Substitutions in a minibinder against dienelactone hydrolase

Target, dienelactone hydrolase from Actinomycetes: MHPPDLFAVHPFARLDDGQAHAEKIGLDDLLEQGVRAADTLPDEMVYAGWSLGVIPAQTLAQTRPRARGALLLEACLPAAEWPQELPVQIHGMDADPFFAGEGDLDAARTLVASAKHGELCLYPGDRHLFADAGLPFFDAQASALLMRRALDFLGRTAP

Starting binder, 65 residues: MRRRFRVSPDSSFSDIKDRLPEETRGLDEFAFELARQAEDPDAEFDEEGNWFHIDTPRVVIFPFF

Computed backbone of the complex, before any changes:
Amino acid sequence: MHPPDLFAVHPFARLDDGQAHAEKIGLDDLLEQGVRAADTLPDEMVYAGWSLGVIPAQTLAQTRPRARGALLLEACLPAAEWPQELPVQIHGMDADPFFAGEGDLDAARTLVASAKHGELCLYPGDRHLFADAGLPFFDAQASALLMRRALDFLGRTAP
Amino acid sequence: MRRRFRVSPDSSFSDIKDRLPEETRGLDEFAFELARQAEDPDAEFDEEGNWFHIDTPRVVIFPFF
Repeated sequence: MHPPDLFAVHPFARLDDGQAHAEKIGLDDLLEQGVRAADTLPDEMVYAGWSLGVIPAQTLAQTRPRARGALLLEACLPAAEWPQELPVQIHGMDADPFFAGEGDLDAARTLVASAKHGELCLYPGDRHLFADAGLPFFDAQASALLMRRALDFLGRTAP
Repeated sequence: MRRRFRVSPDSSFSDIKDRLPEETRGLDEFAFELARQAEDPDAEFDEEGNWFHIDTPRVVIFPFF
């Protein structure tokens, strides 16, 4: 049995074309839900996302002209053109098989290299969802450091 | 209809955790603590635990799903 694969951040790594289409439809729905939520909120926002939540967060940050920044937790999508002045803070463990082993870390390094106010925060370890105190992957020290860095980032990007 | 609840410096996650989905509860706890330390009197969670609005600093957090 492979129960961790049911909750993997990037299920597409093992999908054929038909399954990839079905997952794309699910991800489009997730993005649509995020857009609807953002439409009920002020225009000047930091968009933050955890794992799959990075999909709406990163997309909104790149496309909303009054976005204040992006806070990307344990995932990062490829970004062809990151707005150079848009602050971004990205967090993940350096040996996380999802964040580091599925290409997100490479995307994060590329994004931060092109961003004027980019920040990549790496933590030693191989855990995914390490700030979730309800999971066996919880890392209290890394979680506390993530919290401090996220609060500092939010203070710097406040409107 | 979604229910919302406010976060203040005196708030406790234990008062609301049983109303949130178990699958996201740990990340909701992190977001709750972020809102609490930001001292945002207008922070809100919906009853499914998927969104936060922290007015100062202004952030929305999209959870795992």

The site is a largely hydrophobic surface around the target strand running from V46 to W50. The binder's third strand pairs with it through backbone hydrogen bonds, while the binder's second helix lies against target W50, L146, M147, L151 and L154. Every structure and outcome here is computed by a model, and none is measured. Each candidate is made from and compared with the incumbent, the best design so far. Substitutions always name binder residues.

1. What does L34->Q do in the second helix? Prediction: it greatly weakens binding. L34 rests on target M147, L151 and L154, and with glutamine the model finds no reliable complex. A polar amide is probably a poor partner for this greasy patch.

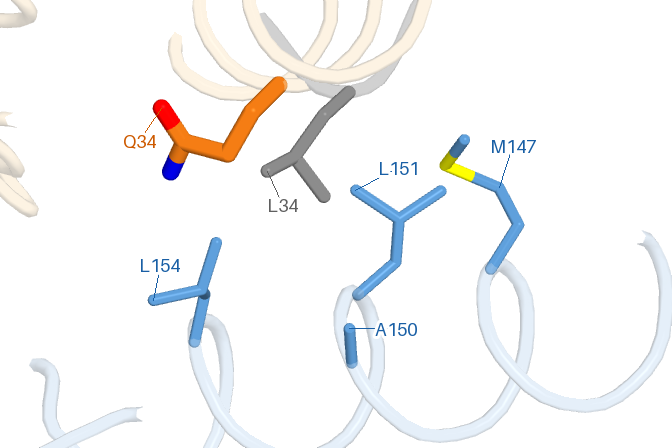
L34->Q beside target M147, L151 and L154, with the old side chain gray, the new one orange and target residues blue. These views use one predicted model apiece and draw its polar contacts as dashes; the text follows the consensus of the predictions, so the two can differ.

2. How does Q37->D/I61->V/P63->F fare? Prediction: computed binding goes down. Q37 lies against target L151, I61 touches target A48, and P63 grazes target W50 and G53. The candidate has no dependable placement, so the effects of shortening two side chains and replacing the proline cannot be separated.

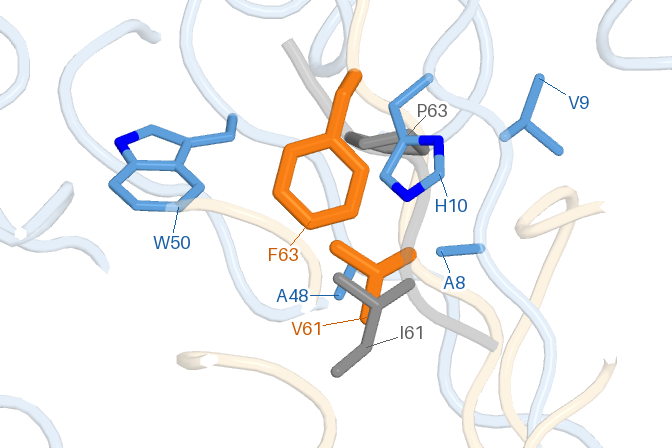
P63->F and I61->V near target H10, A48 and W50.

3. What follows from F30->L/W51->L/I61->V? Prediction: the candidate is far less likely to bind. Binder F30 sits among target W50, A131, L146 and M147, while W51 covers target A37 and I61 meets target A48. All the replacements are hydrophobic but smaller, so lost bulk may explain why no convincing complex forms.

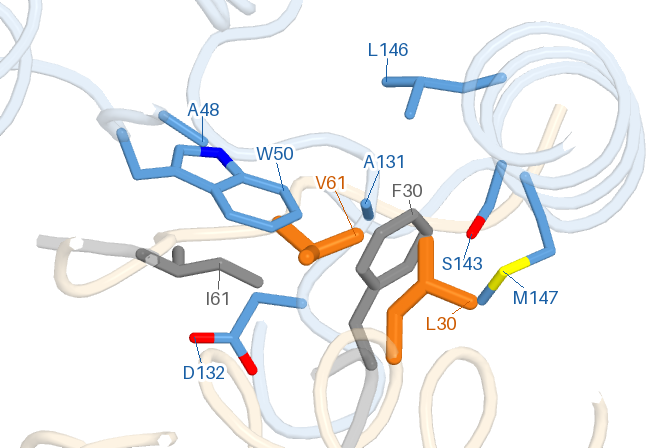
F30->L and I61->V near target A48, W50, L146 and M147, with the variant overlaid on the earlier pose.

4. And F30->L/Q37->D/F62->N? Prediction: binding weakens sharply. The model cannot settle on a pose. F62 fills a pocket lined by target G34, G53, P56, A57 and L60, where a small polar asparagine seems ill suited, although both helix substitutions could contribute.

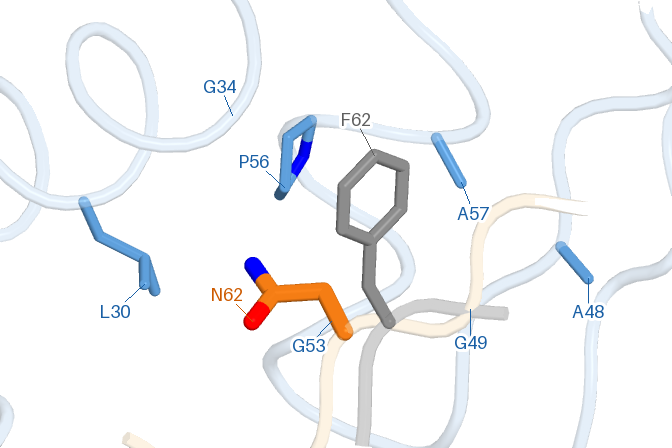
F62->N among target G34, G53, P56 and A57.

5. What is the effect of Q37->E/A38->V/H53->Y? Prediction: binding strengthens, and this candidate becomes the incumbent. E37 keeps the contact with target L151, which V38, like the alanine before it, only brushes. On the second strand, H53 reaches target L41, whereas Y53 also covers P42 and M45. Binder R58 gains hydrogen bonds to the backbone of target E44 and P159. The broader ring is a plausible contributor, but it is not tested alone.

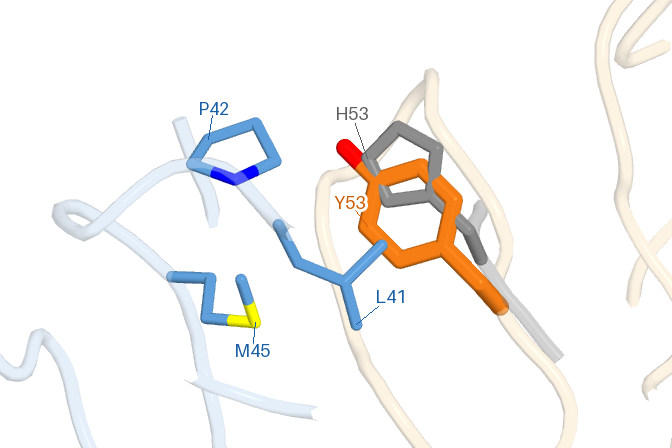
H53->Y beside target L41, P42 and M45.

6. Does T24->S/R58->D/V60->S help or hurt? Prediction: computed binding falls steeply. D58 retains only a contact with target A158, giving up arginine's packing and hydrogen bonds. V60 nestles against target L41, M45 and Y47 and pairs with the backbone of V46 and A48, but S60 hardly engages, and the binder shifts. Position 24 has no lasting contact either way, so disrupted strand pairing is the likelier cause.

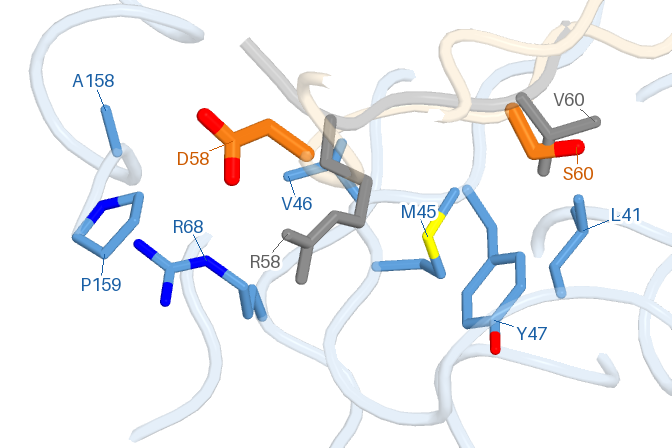
R58->D and V60->S near target L41, M45, V46 and Y47.

7. What about T24->S/V60->M/F62->L? Prediction: this candidate is less likely to bind. The backbone pairing at 60 and 62 survives, and M60 trades target M45 for A37 and A38. L62 loses phenylalanine's contacts with target G34 and L60, suggesting that it underfills this pocket. Binder I61 also leaves target A48.

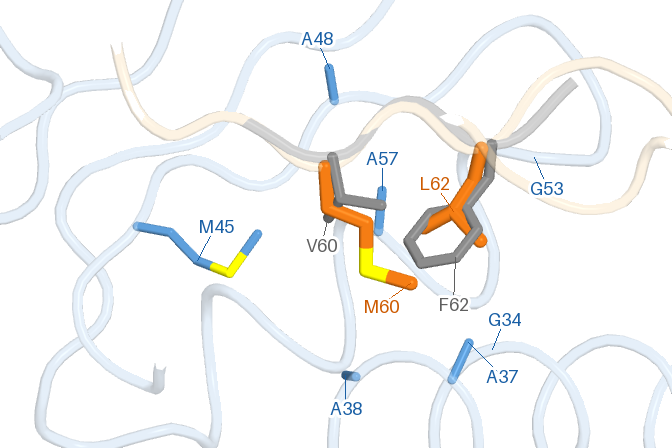
F62->L and V60->M near target G34, A37, A38 and A57.

8. Where does P9->R/R58->D/I61->V lead? Prediction: to much weaker binding, with no trustworthy pose. P9 has no regular target contact, but R58 lies along target P42, M45 and P159 at the approach to the paired strand. A short, acidic aspartate probably cannot replace that reach, especially near target E44, though the other substitutions may share the blame.

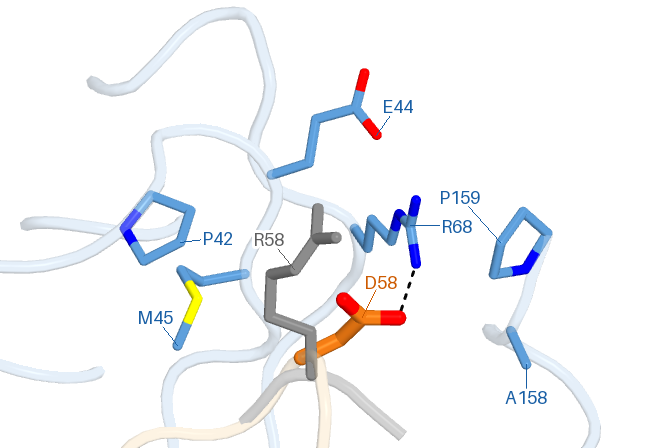
R58->D near target P42, E44, M45 and P159.

9. How does the model judge E29->R/F30->A/F65->Q? Prediction: binding goes down. R29 gains a hydrogen bond involving the backbone at target D132, but A30 loses the ring's contacts with target L73, L146 and M147. The binder shifts, and W51 leaves target A37. Position 65 touches only lightly before and after, so the space vacated by F30 may matter most.

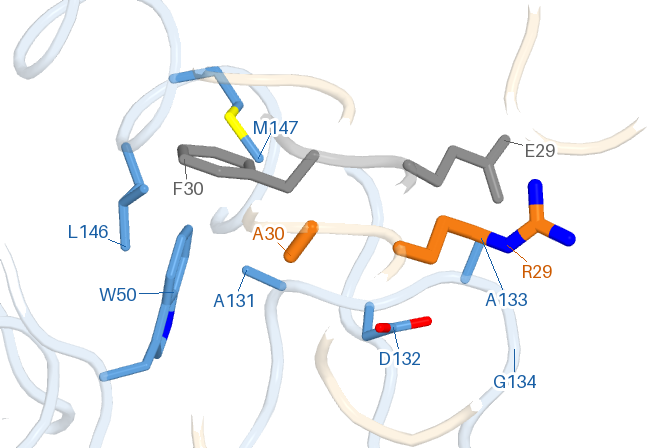
F30->A and E29->R near target W50, D132, L146 and M147.

10. What happens with V60->F/F62->M/F64->N? Prediction: the substitutions weaken binding. F60 reaches target A37 and A38 but leaves M45. M62 occupies much of the phenylalanine pocket, yet loses target G34 and the backbone bond to W50. N64 touches target S51 in place of F64's packing on L129 and its own bond to W50. This end of the strand appears less securely held.

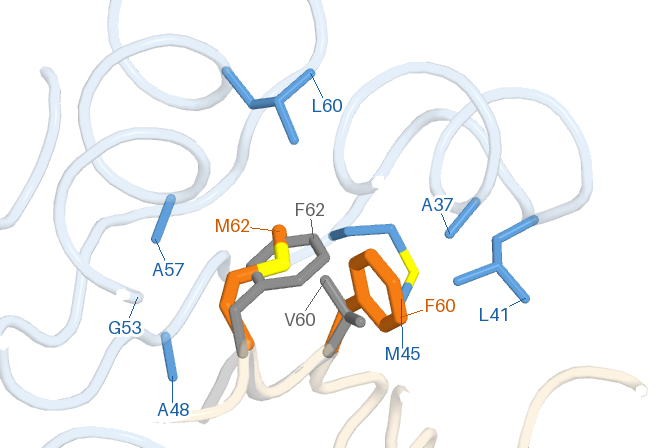
F62->M and V60->F near target A37, L41, G53 and A57.

11. What does E22->R/E33->D/V59->R bring? Prediction: computed binding declines. Positions 22 and 33 make little or no contact in either design. V59 rests on target V46 and L154, whereas R59 turns to P42, E44 and M45 and bonds to the V46 backbone. The pose shifts, and binder Y53 and R58 lose target P42. Moving a charged side chain away from a hydrophobic spot may drive the rearrangement.

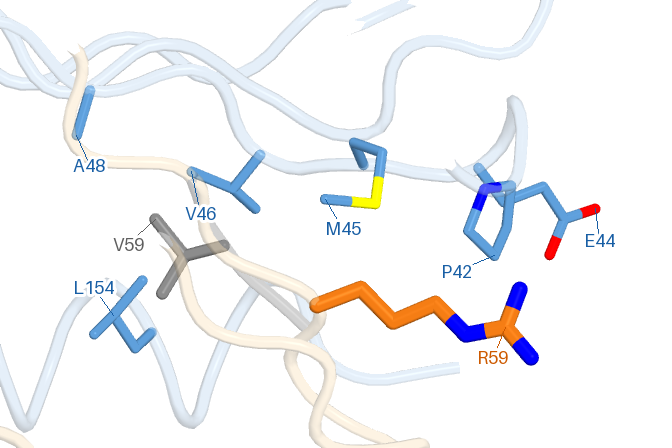
V59->R near target P42, E44, V46 and L154.

12. What comes of V60->L/F62->L/P63->F? Prediction: binding strengthens greatly, making this the incumbent. The binder strand slides along the target by two residues. L60 takes R58's place at target P42 and M45, and I61 takes V59's at V46 and L154. L62 inherits V60's role, packing against target A38, L41, M45 and Y47. F63 covers target A48 and reaches L71, while F64 moves to the pocket at G34.

Unlike in candidate 7, F62->L thus leaves a phenylalanine in that pocket. Removing proline also frees a backbone NH and may ease the new alignment, but the gain belongs to the substitutions together.

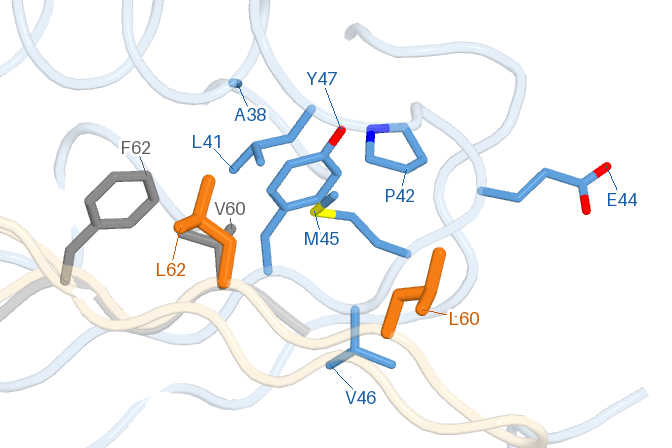
F62->L and V60->L near target A38, L41, M45 and Y47, with the old binder overlaid on the new pose.

13. How does L27->M/L34->A/F63->L compare? Prediction: it is much less likely to bind, and no reliable complex emerges. L27 lies against target W50 and D132, L34 against M147, L151 and L154, and F63 against A48 and L71. Trimming L34 to alanine probably leaves a gap, consistent with candidate 1, although the other changes are not cleared.

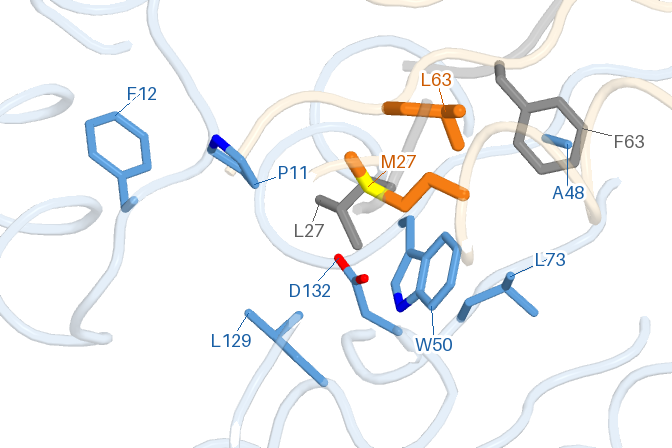
L27->M and F63->L near target A48, W50, L73 and D132.

14. What is expected of E23->D/I61->V/L62->E? Prediction: a large drop in binding. Position 23 stays out of contact, and V61 still meets target V46 and L154. E62 preserves the backbone bonds but, of leucine's packing partners, keeps only target L41. A carboxylate in this hydrophobic hollow is the likeliest cost, suggesting that strand pairing alone is insufficient.

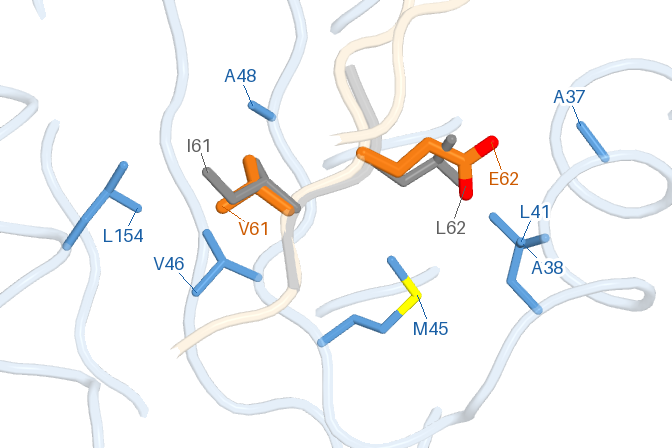
L62->E and I61->V near target A38, L41, M45 and V46.

15. Which way does E37->H/V59->A/F65->L go? Prediction: computed binding goes down markedly. H37 still touches target L151, A59 gives up valine's faint contacts, and L65 only skims target W50, on which F65 rests. Binder F63 gains contacts with target G49, W50 and L73. Lost aromatic packing at the tail may contribute, but the contacts do not fully explain so large a fall.

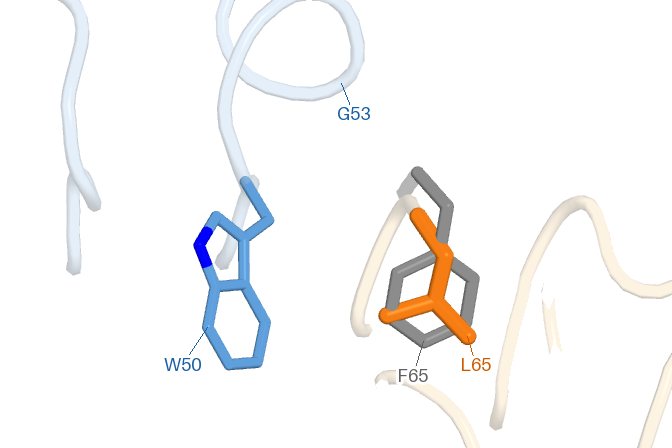
F65->L beside target W50 and G53.

16. What does E39->R do, in the loop after the second helix? Prediction: it greatly weakens binding. Neither side chain has a persistent target contact, and binder F63 even gains target W50 and L73. The substitution reverses a charge, but the contacts leave the result unexplained.

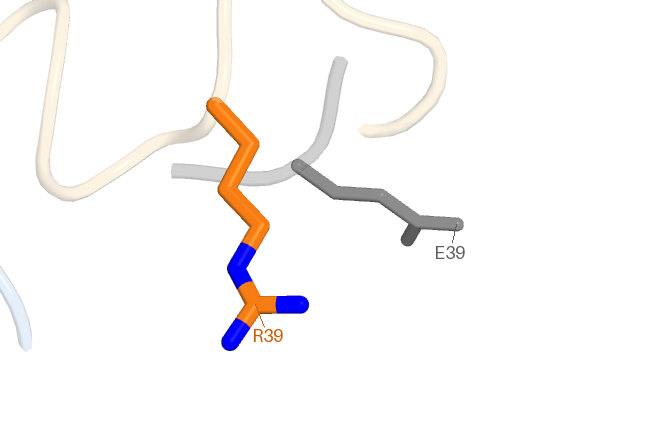
E39->R, with no target residue close enough to be drawn.

17. And V38->L, in the same loop? Prediction: the candidate is more likely to bind and takes over as incumbent. Valine just grazes target L151, whereas leucine packs against it, and binder R58 picks up target A158. The longer hydrophobic side chain probably closes a gap at the edge of the helix's contact patch.

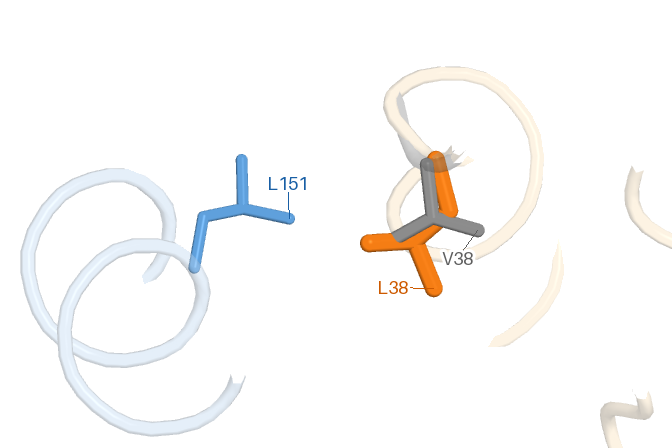
V38->L beside target L151.

18. What is the result of R2->N, near the amino terminus? Prediction: binding is essentially unchanged, and the incumbent stays. R2 forms a hydrogen bond to target T40 that the shorter asparagine does not keep. This peripheral bond apparently contributes little.

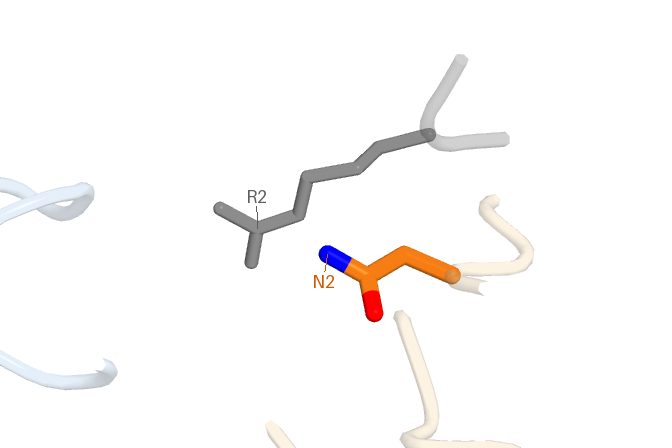
R2->N, with the old binder overlaid on the new pose and no target residue close enough to be drawn.

The best design is candidate 17, which carries Q37->E/A38->L/H53->Y/V60->L/F62->L/P63->F and is predicted to bind far better than the start.

Final binder: MRRRFRVSPDSSFSDIKDRLPEETRGLDEFAFELARELEDPDAEFDEEGNWFYIDTPRVLILFFF

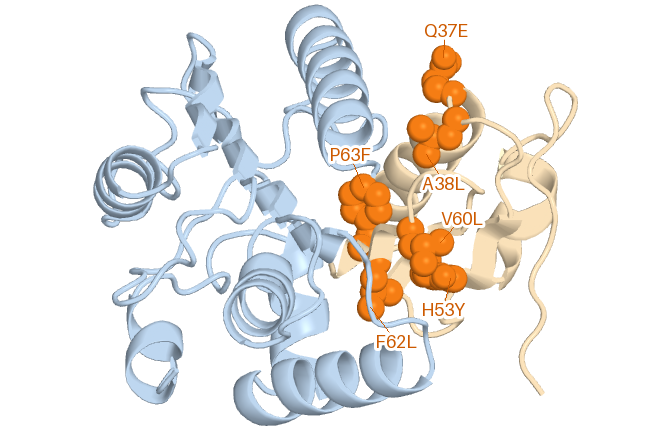
The final complex, with the target pale blue, the binder pale orange and side chains that differ from the start as orange spheres.

The predictions favor a binder strand that pairs with the backbone of target V46, A48 and W50 and has hydrophobic side chains on both faces. In the final alignment, binder L60 covers target P42 and M45, L62 fills the hollow by L41 and Y47, and F64 occupies the pocket by G34, P56 and A57. On the other face, I61 meets target V46 and L154, and F63 meets A48 and L71. Binder F65 adds a ring against target W50, and Y53 another against L41.

Along the helix and the loop after it, the model favors an aromatic ring at binder position 30 and leucines at 34 and 38, covering the target surface from W50 to L154. Only the preferences at 34 and 38 rest on single substitutions. The predictions argue against polar or charged groups in the hydrophobic hollows, smaller side chains at the main packing positions, and arginine at binder position 39. They put little weight on the outlying hydrogen bond from binder R2.